The target is a proteophosphoglycan from Alphaproteobacteria.

Target sequence: MSDQDKRDGLVASGKGGGKPPEPLLPNLNNCGDIGLKIARDGTWFYQGGPINRKPLVKLFASVLRREDGGFYLVTPVEKVPIAVEAEPFVAVALTQEGSGADQRLTFRTNVDDAVTADAAHPIGFRAEAGGYAPYVVVRDGLRARLARPVYYELAALAVETDVEGQIGIGVWSGGVFFPFPMEED

Starting minibinder sequence: QRRRLRLSDLFRLIAEADQPPDLSPDRQRELLAVIEDLFRELVEAGAMSEAFREAFREVMRELRARQ

All structures and binding changes described here are computational predictions, not experimental observations.

## Variant 1: I14D

I14, in the binder's first helix, rests against target L56. Replacing it with aspartate is predicted to weaken binding, and the complex can no longer be modelled reliably. A charged group is probably a poor partner for the nonpolar leucine.

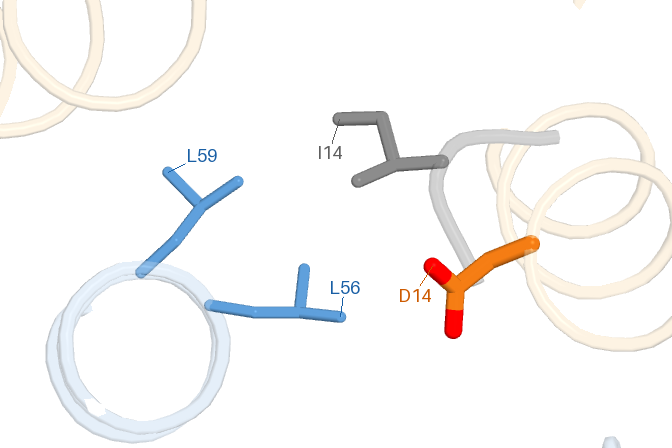
I14D overlaid on the parent pose near target L56 and L59, with the old side chain gray, the new one orange and target residues blue. Dashes in these pictures mark polar contacts in a single prediction; a bond that most other predictions lack is treated as absent in the text.

## Variant 2: Q19I and E58I

Binder loop residue Q19 grazes target Y46, while E58, in the third helix, contacts target P55 and forms a salt bridge with K58. With isoleucine at both positions, the variant ranks lower. Its placement is uncertain. Isoleucine cannot form the salt bridge, a plausible cost, although Q19I may also contribute.

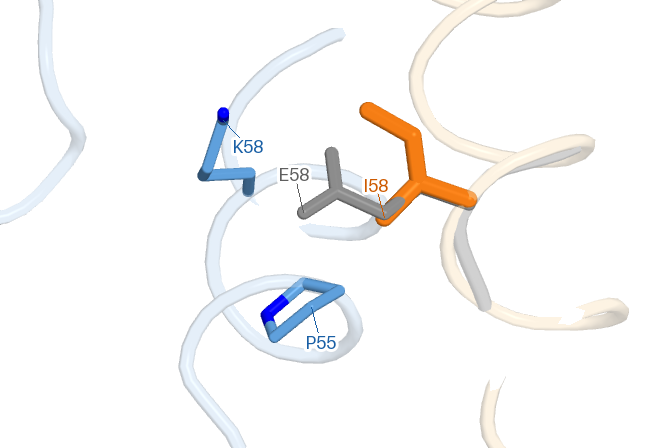
E58I overlaid on the parent pose beside target P55 and K58.

## Variant 3: A15R and A55S

Binder A15 lies against target Y46, and A55 against target L59. Mutating them to arginine and serine leaves predicted binding about the same, so neither mutation is kept. R15 hydrogen-bonds to the Y46 backbone and reaches G49, while S55 only brushes target P55 and K58. The binder shifts and loses the backbone hydrogen bond between its S8 and target E78, so gains and losses may cancel.

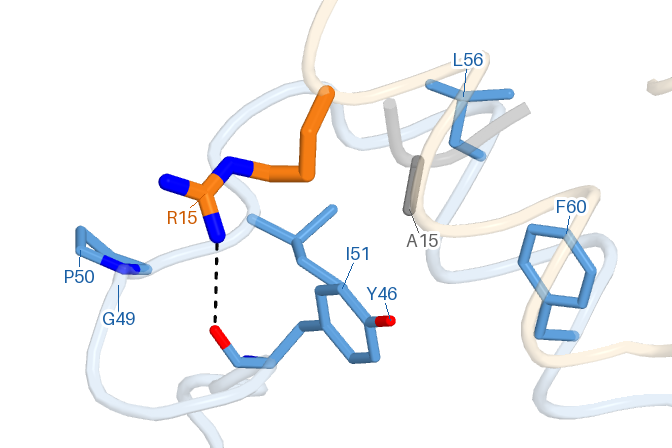
A15R with target Y46, G49 and neighboring residues.

## Variant 4: L23N and D37E

Neither L23, in a binder loop, nor D37, in the second helix, makes lasting contact with the target. The double mutant is predicted to bind more tightly and becomes the parent sequence. The new residues also stay off the target, but the binder moves, with its F11 exchanging target L59, V63 and L73 for L36, Y46 and L56. A similar shift brings no benefit in variant 3, so the contacts do not readily explain the gain.

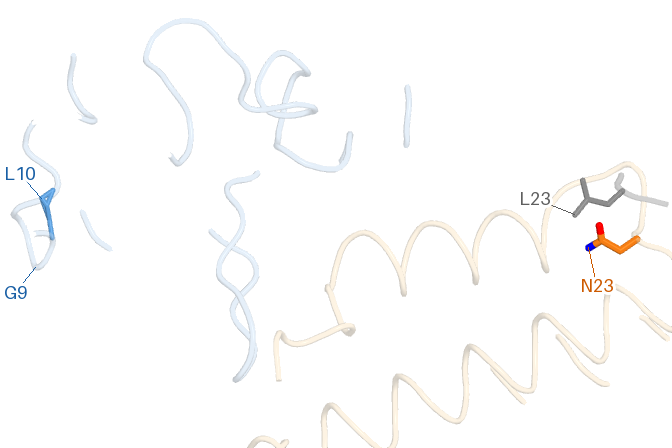
L23N shown with target G9 and L10.

## Variant 5: R6K and G46E

R6, in the binder's first helix, now only skims target E78, and binder loop residue G46 lies at the edge of target P76. The predicted effect of the two mutations is negative, and no dependable binding mode emerges. Since lysine preserves the positive charge, the loss of a flexible loop glycine is the likelier cause.

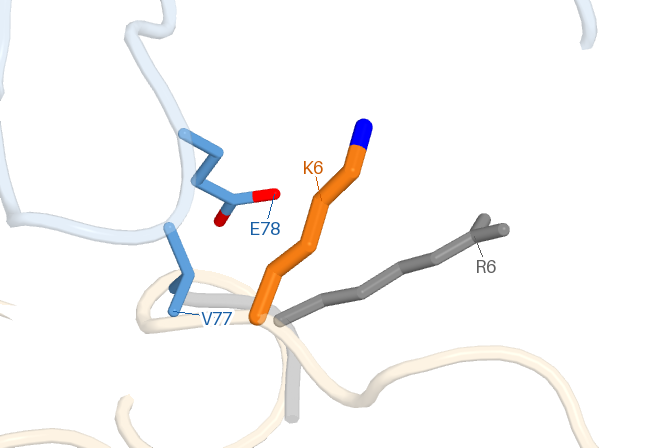
R6K overlaid on the parent pose near target V77 and E78.

## Variant 6: L5M and A51I

Binder L5 sits against target V77, and A51, in the third helix, lightly touches target S62. Introducing methionine and isoleucine gives a predicted loss. The complex is too uncertain to interpret, though a β-branched isoleucine may suit the helix less well than alanine.

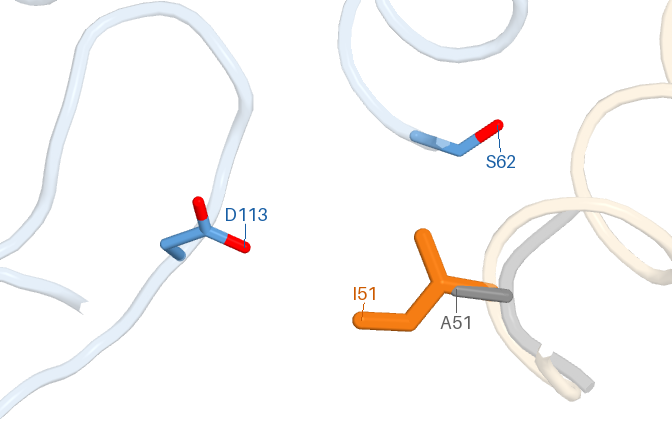
A51I with target S62 and D113.

## Variant 7: F11W

F11, in the binder's first helix, occupies a hydrophobic patch formed by target L36, Y46, I51, L56 and F60. With tryptophan in its place, the ranking is essentially unchanged and the parent sequence stands. W11 keeps these partners except L36, suggesting that the patch accommodates a larger ring without rewarding it.

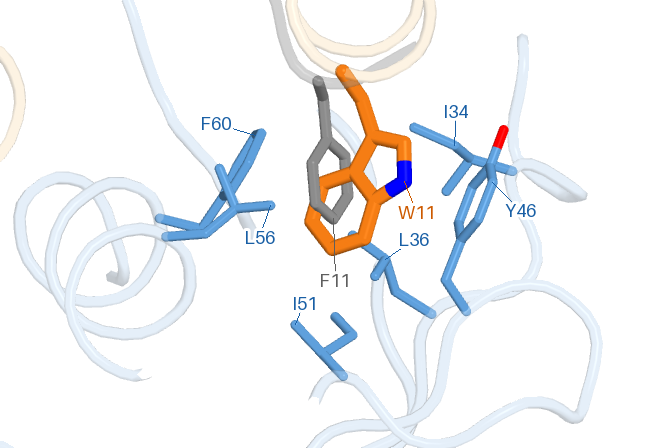
F11W among target L36, Y46, I51, L56 and F60.

## Variant 8: A45I and F52Y

A45, in the binder's second helix, grazes target P76 and V77, while F52, in the third, leans on target L59 and V63. Together, the mutations are expected to reduce affinity, and the binder has no well-defined position. The tyrosine hydroxyl may be unwelcome against aliphatic side chains, or isoleucine may crowd the target loop.

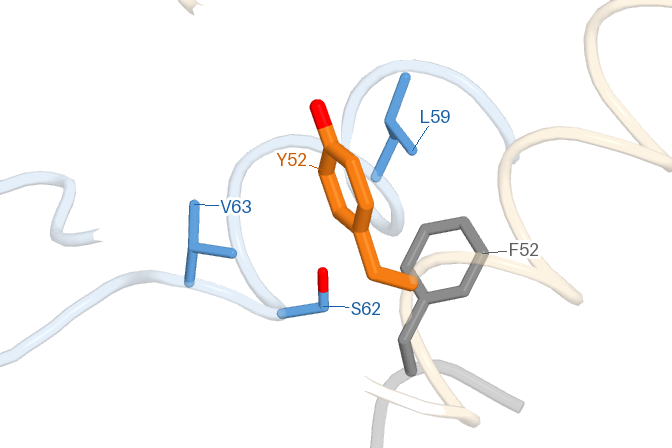
F52Y beside target L59, S62 and V63.

## Variant 9: F11L

Leucine now replaces binder F11, which contacts target L36, Y46, I51, L56 and F60. The result is a large predicted gain, and this variant becomes the parent sequence. L11 retains L36, Y46 and F60, and binder R4 meets target V77. Because tryptophan and phenylalanine perform alike, the advantage probably lies in how a branched aliphatic side chain fits the patch, rather than in size alone.

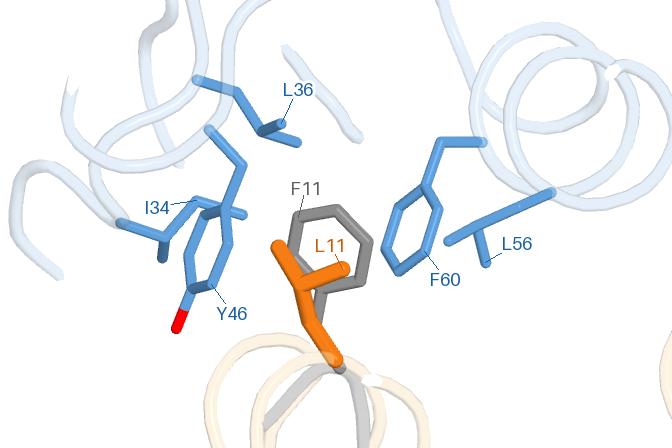
F11L near target L36, Y46 and F60, with the old binder overlaid on the new pose.

## Variant 10: A51L

Binder A51, in marginal contact with target S62, is changed to leucine. Predicted affinity holds roughly steady, and the mutation is not retained. L51 only brushes target S62 and R139, polar neighbors that seem to offer it little to bury against.

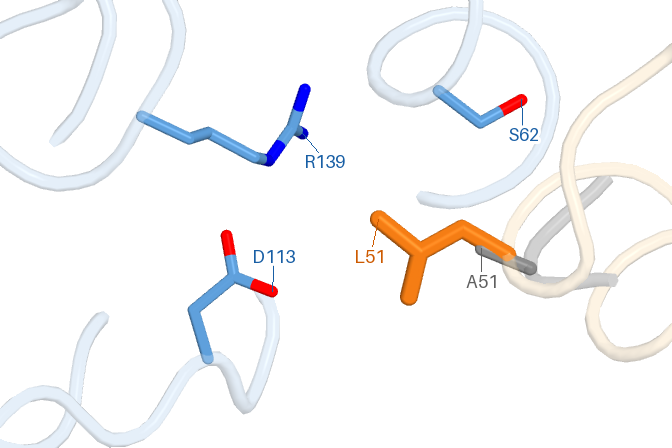
A51L with target S62, D113 and R139.

## Variant 11: L7R and P25W

Binder L7 nestles among target F60, L73, T75 and E78 and forms a backbone hydrogen bond with E78, whereas P25, in the second helix, has no persistent target contact. This variant ranks far lower. The binder shifts, R7 trades the leucine's contacts for target V77, and W25 stays off the target. Placing a charge in a largely nonpolar site is the probable cause, though an effect of P25W cannot be excluded.

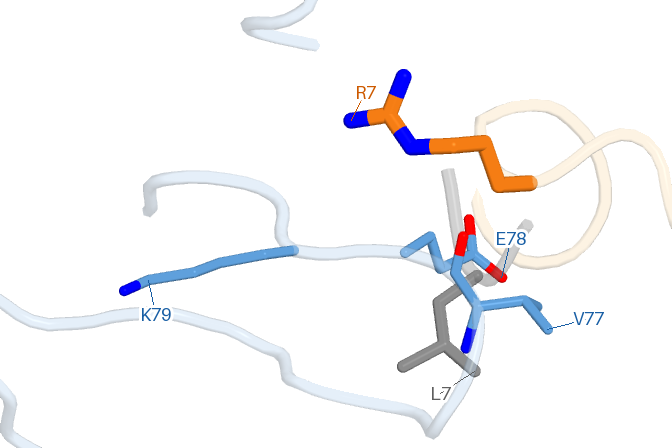
L7R near target V77, E78 and K79, with the old binder overlaid on the new pose.

## Variant 12: S8R and A55S

Binder S8 touches target I34, and A55 lies against target K58 and L59. The arginine and serine mutations together are expected to enhance affinity, and both enter the parent sequence. R8 keeps the I34 contact and adds a hydrogen bond to the backbone of target D33, while S55 has the same partners as alanine. The new bond is a plausible source of the gain, but neither mutation is tested alone.

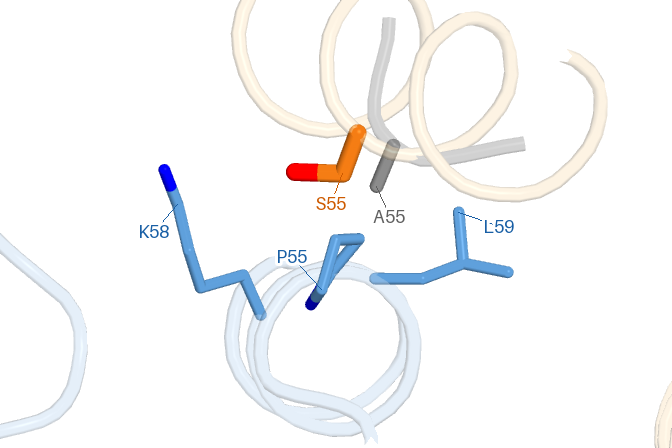
A55S beside target P55, K58 and L59.

## Variant 13: L5H

Binder L5 now makes only glancing contact with target E78. With histidine here, the design is predicted to bind more weakly. H5 meets target C31 and the binder shifts, separating its L7 from target F60 and its L11 from target I34 and L36. New backbone hydrogen bonds to E78 apparently do not make up for this lost packing.

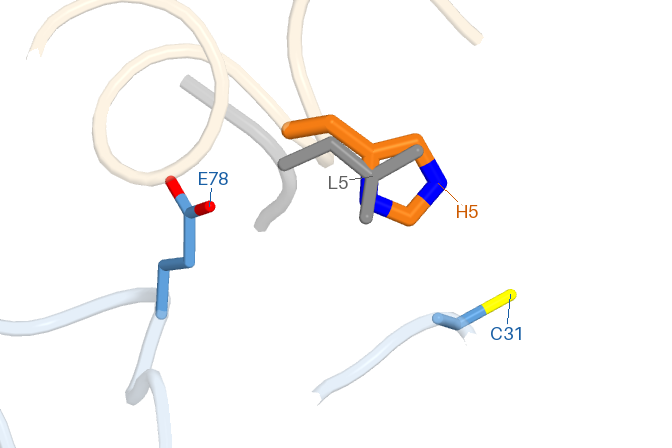
L5H near target C31 and E78, with the old binder overlaid on the new pose.

## Variant 14: R4Y and R6K

Binder R4 and R6 skim target V77 and E78, respectively. Changing them to tyrosine and lysine has no clear predicted effect, and the parent sequence is kept. Y4 makes no lasting contact and K6 stays at the fringe of E78, suggesting that neither arginine contributes much.

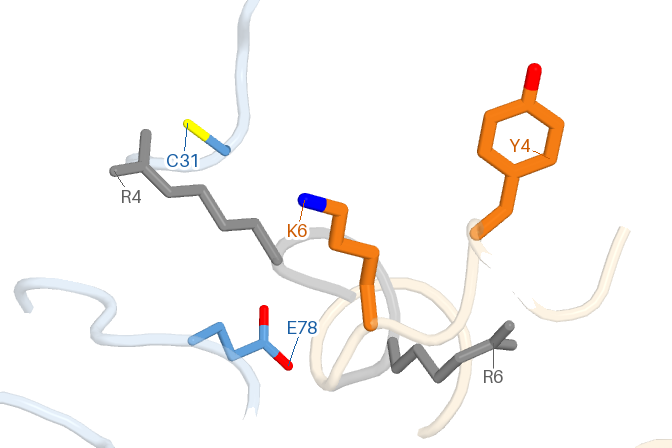
R4Y and R6K with target C31 and E78, the old binder overlaid on the new pose.

## Variant 15: L5H and R6P

Binder L5 and R6, both loosely touching target E78, become histidine and proline. The variant ranks level with the parent sequence and does not replace it. H5 stays by E78, and P6 rests on target V77. Proline may restrain the start of the helix, preventing the shift seen with L5H alone.

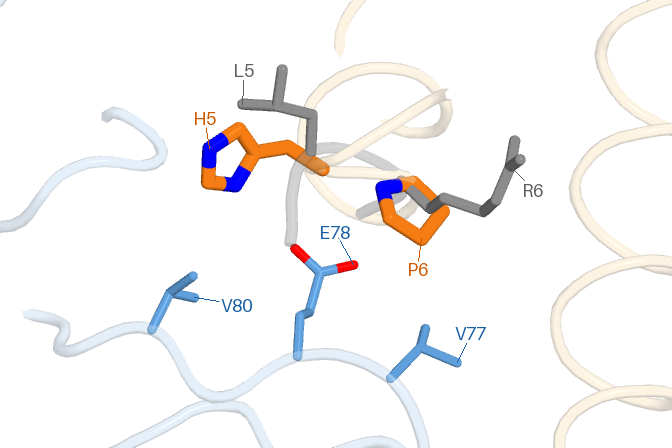
L5H and R6P near target V77, E78 and V80, with the old binder overlaid on the new pose.

## What the target favors

The best design is variant 12, which carries S8R, F11L, L23N, D37E and A55S. It ranks far higher than the starting design, and its interface is modelled with confidence.

Final sequence: QRRRLRLRDLLRLIAEADQPPDNSPDRQRELLAVIEELFRELVEAGAMSEAFRESFREVMRELRARQ

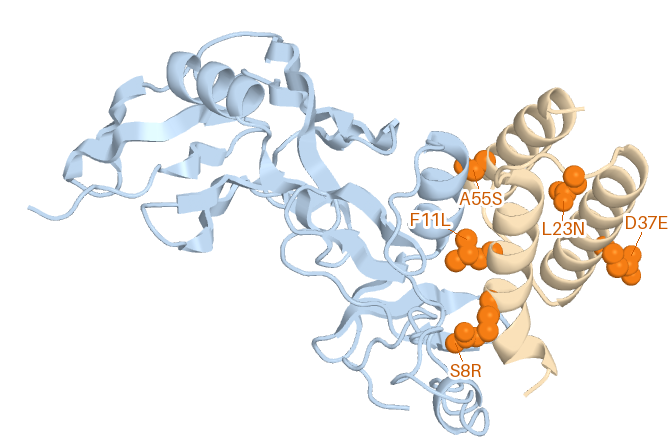
The final complex, with the target pale blue, the binder pale orange and side chains that differ from the start as orange spheres.

The predictions favor a nonpolar center supplied by the binder's first and third helices. Leucine at position 7 fits against target F60, L73 and T75, and leucine at 11, clearly preferred to phenylalanine or tryptophan, covers target I34, L36, Y46, L56 and F60. Binder I14 and V59 meet target L56, while F52 and F56 meet target L59.

Polar contacts surround this center. Binder D18 and E62 pair with target R53, binder E58 pairs with target K58, and arginine at 8 reaches the target D33 backbone. Binder positions 4, 6 and 51 tolerate some changes without predicted benefit.

The predictions argue against aspartate at binder position 14 and against mutations that pull L7 and L11 from their hydrophobic partners. On the weaker evidence of double mutants, they also disfavor arginine at 7, glutamate at 46, tyrosine at 52 and loss of the acid at 58.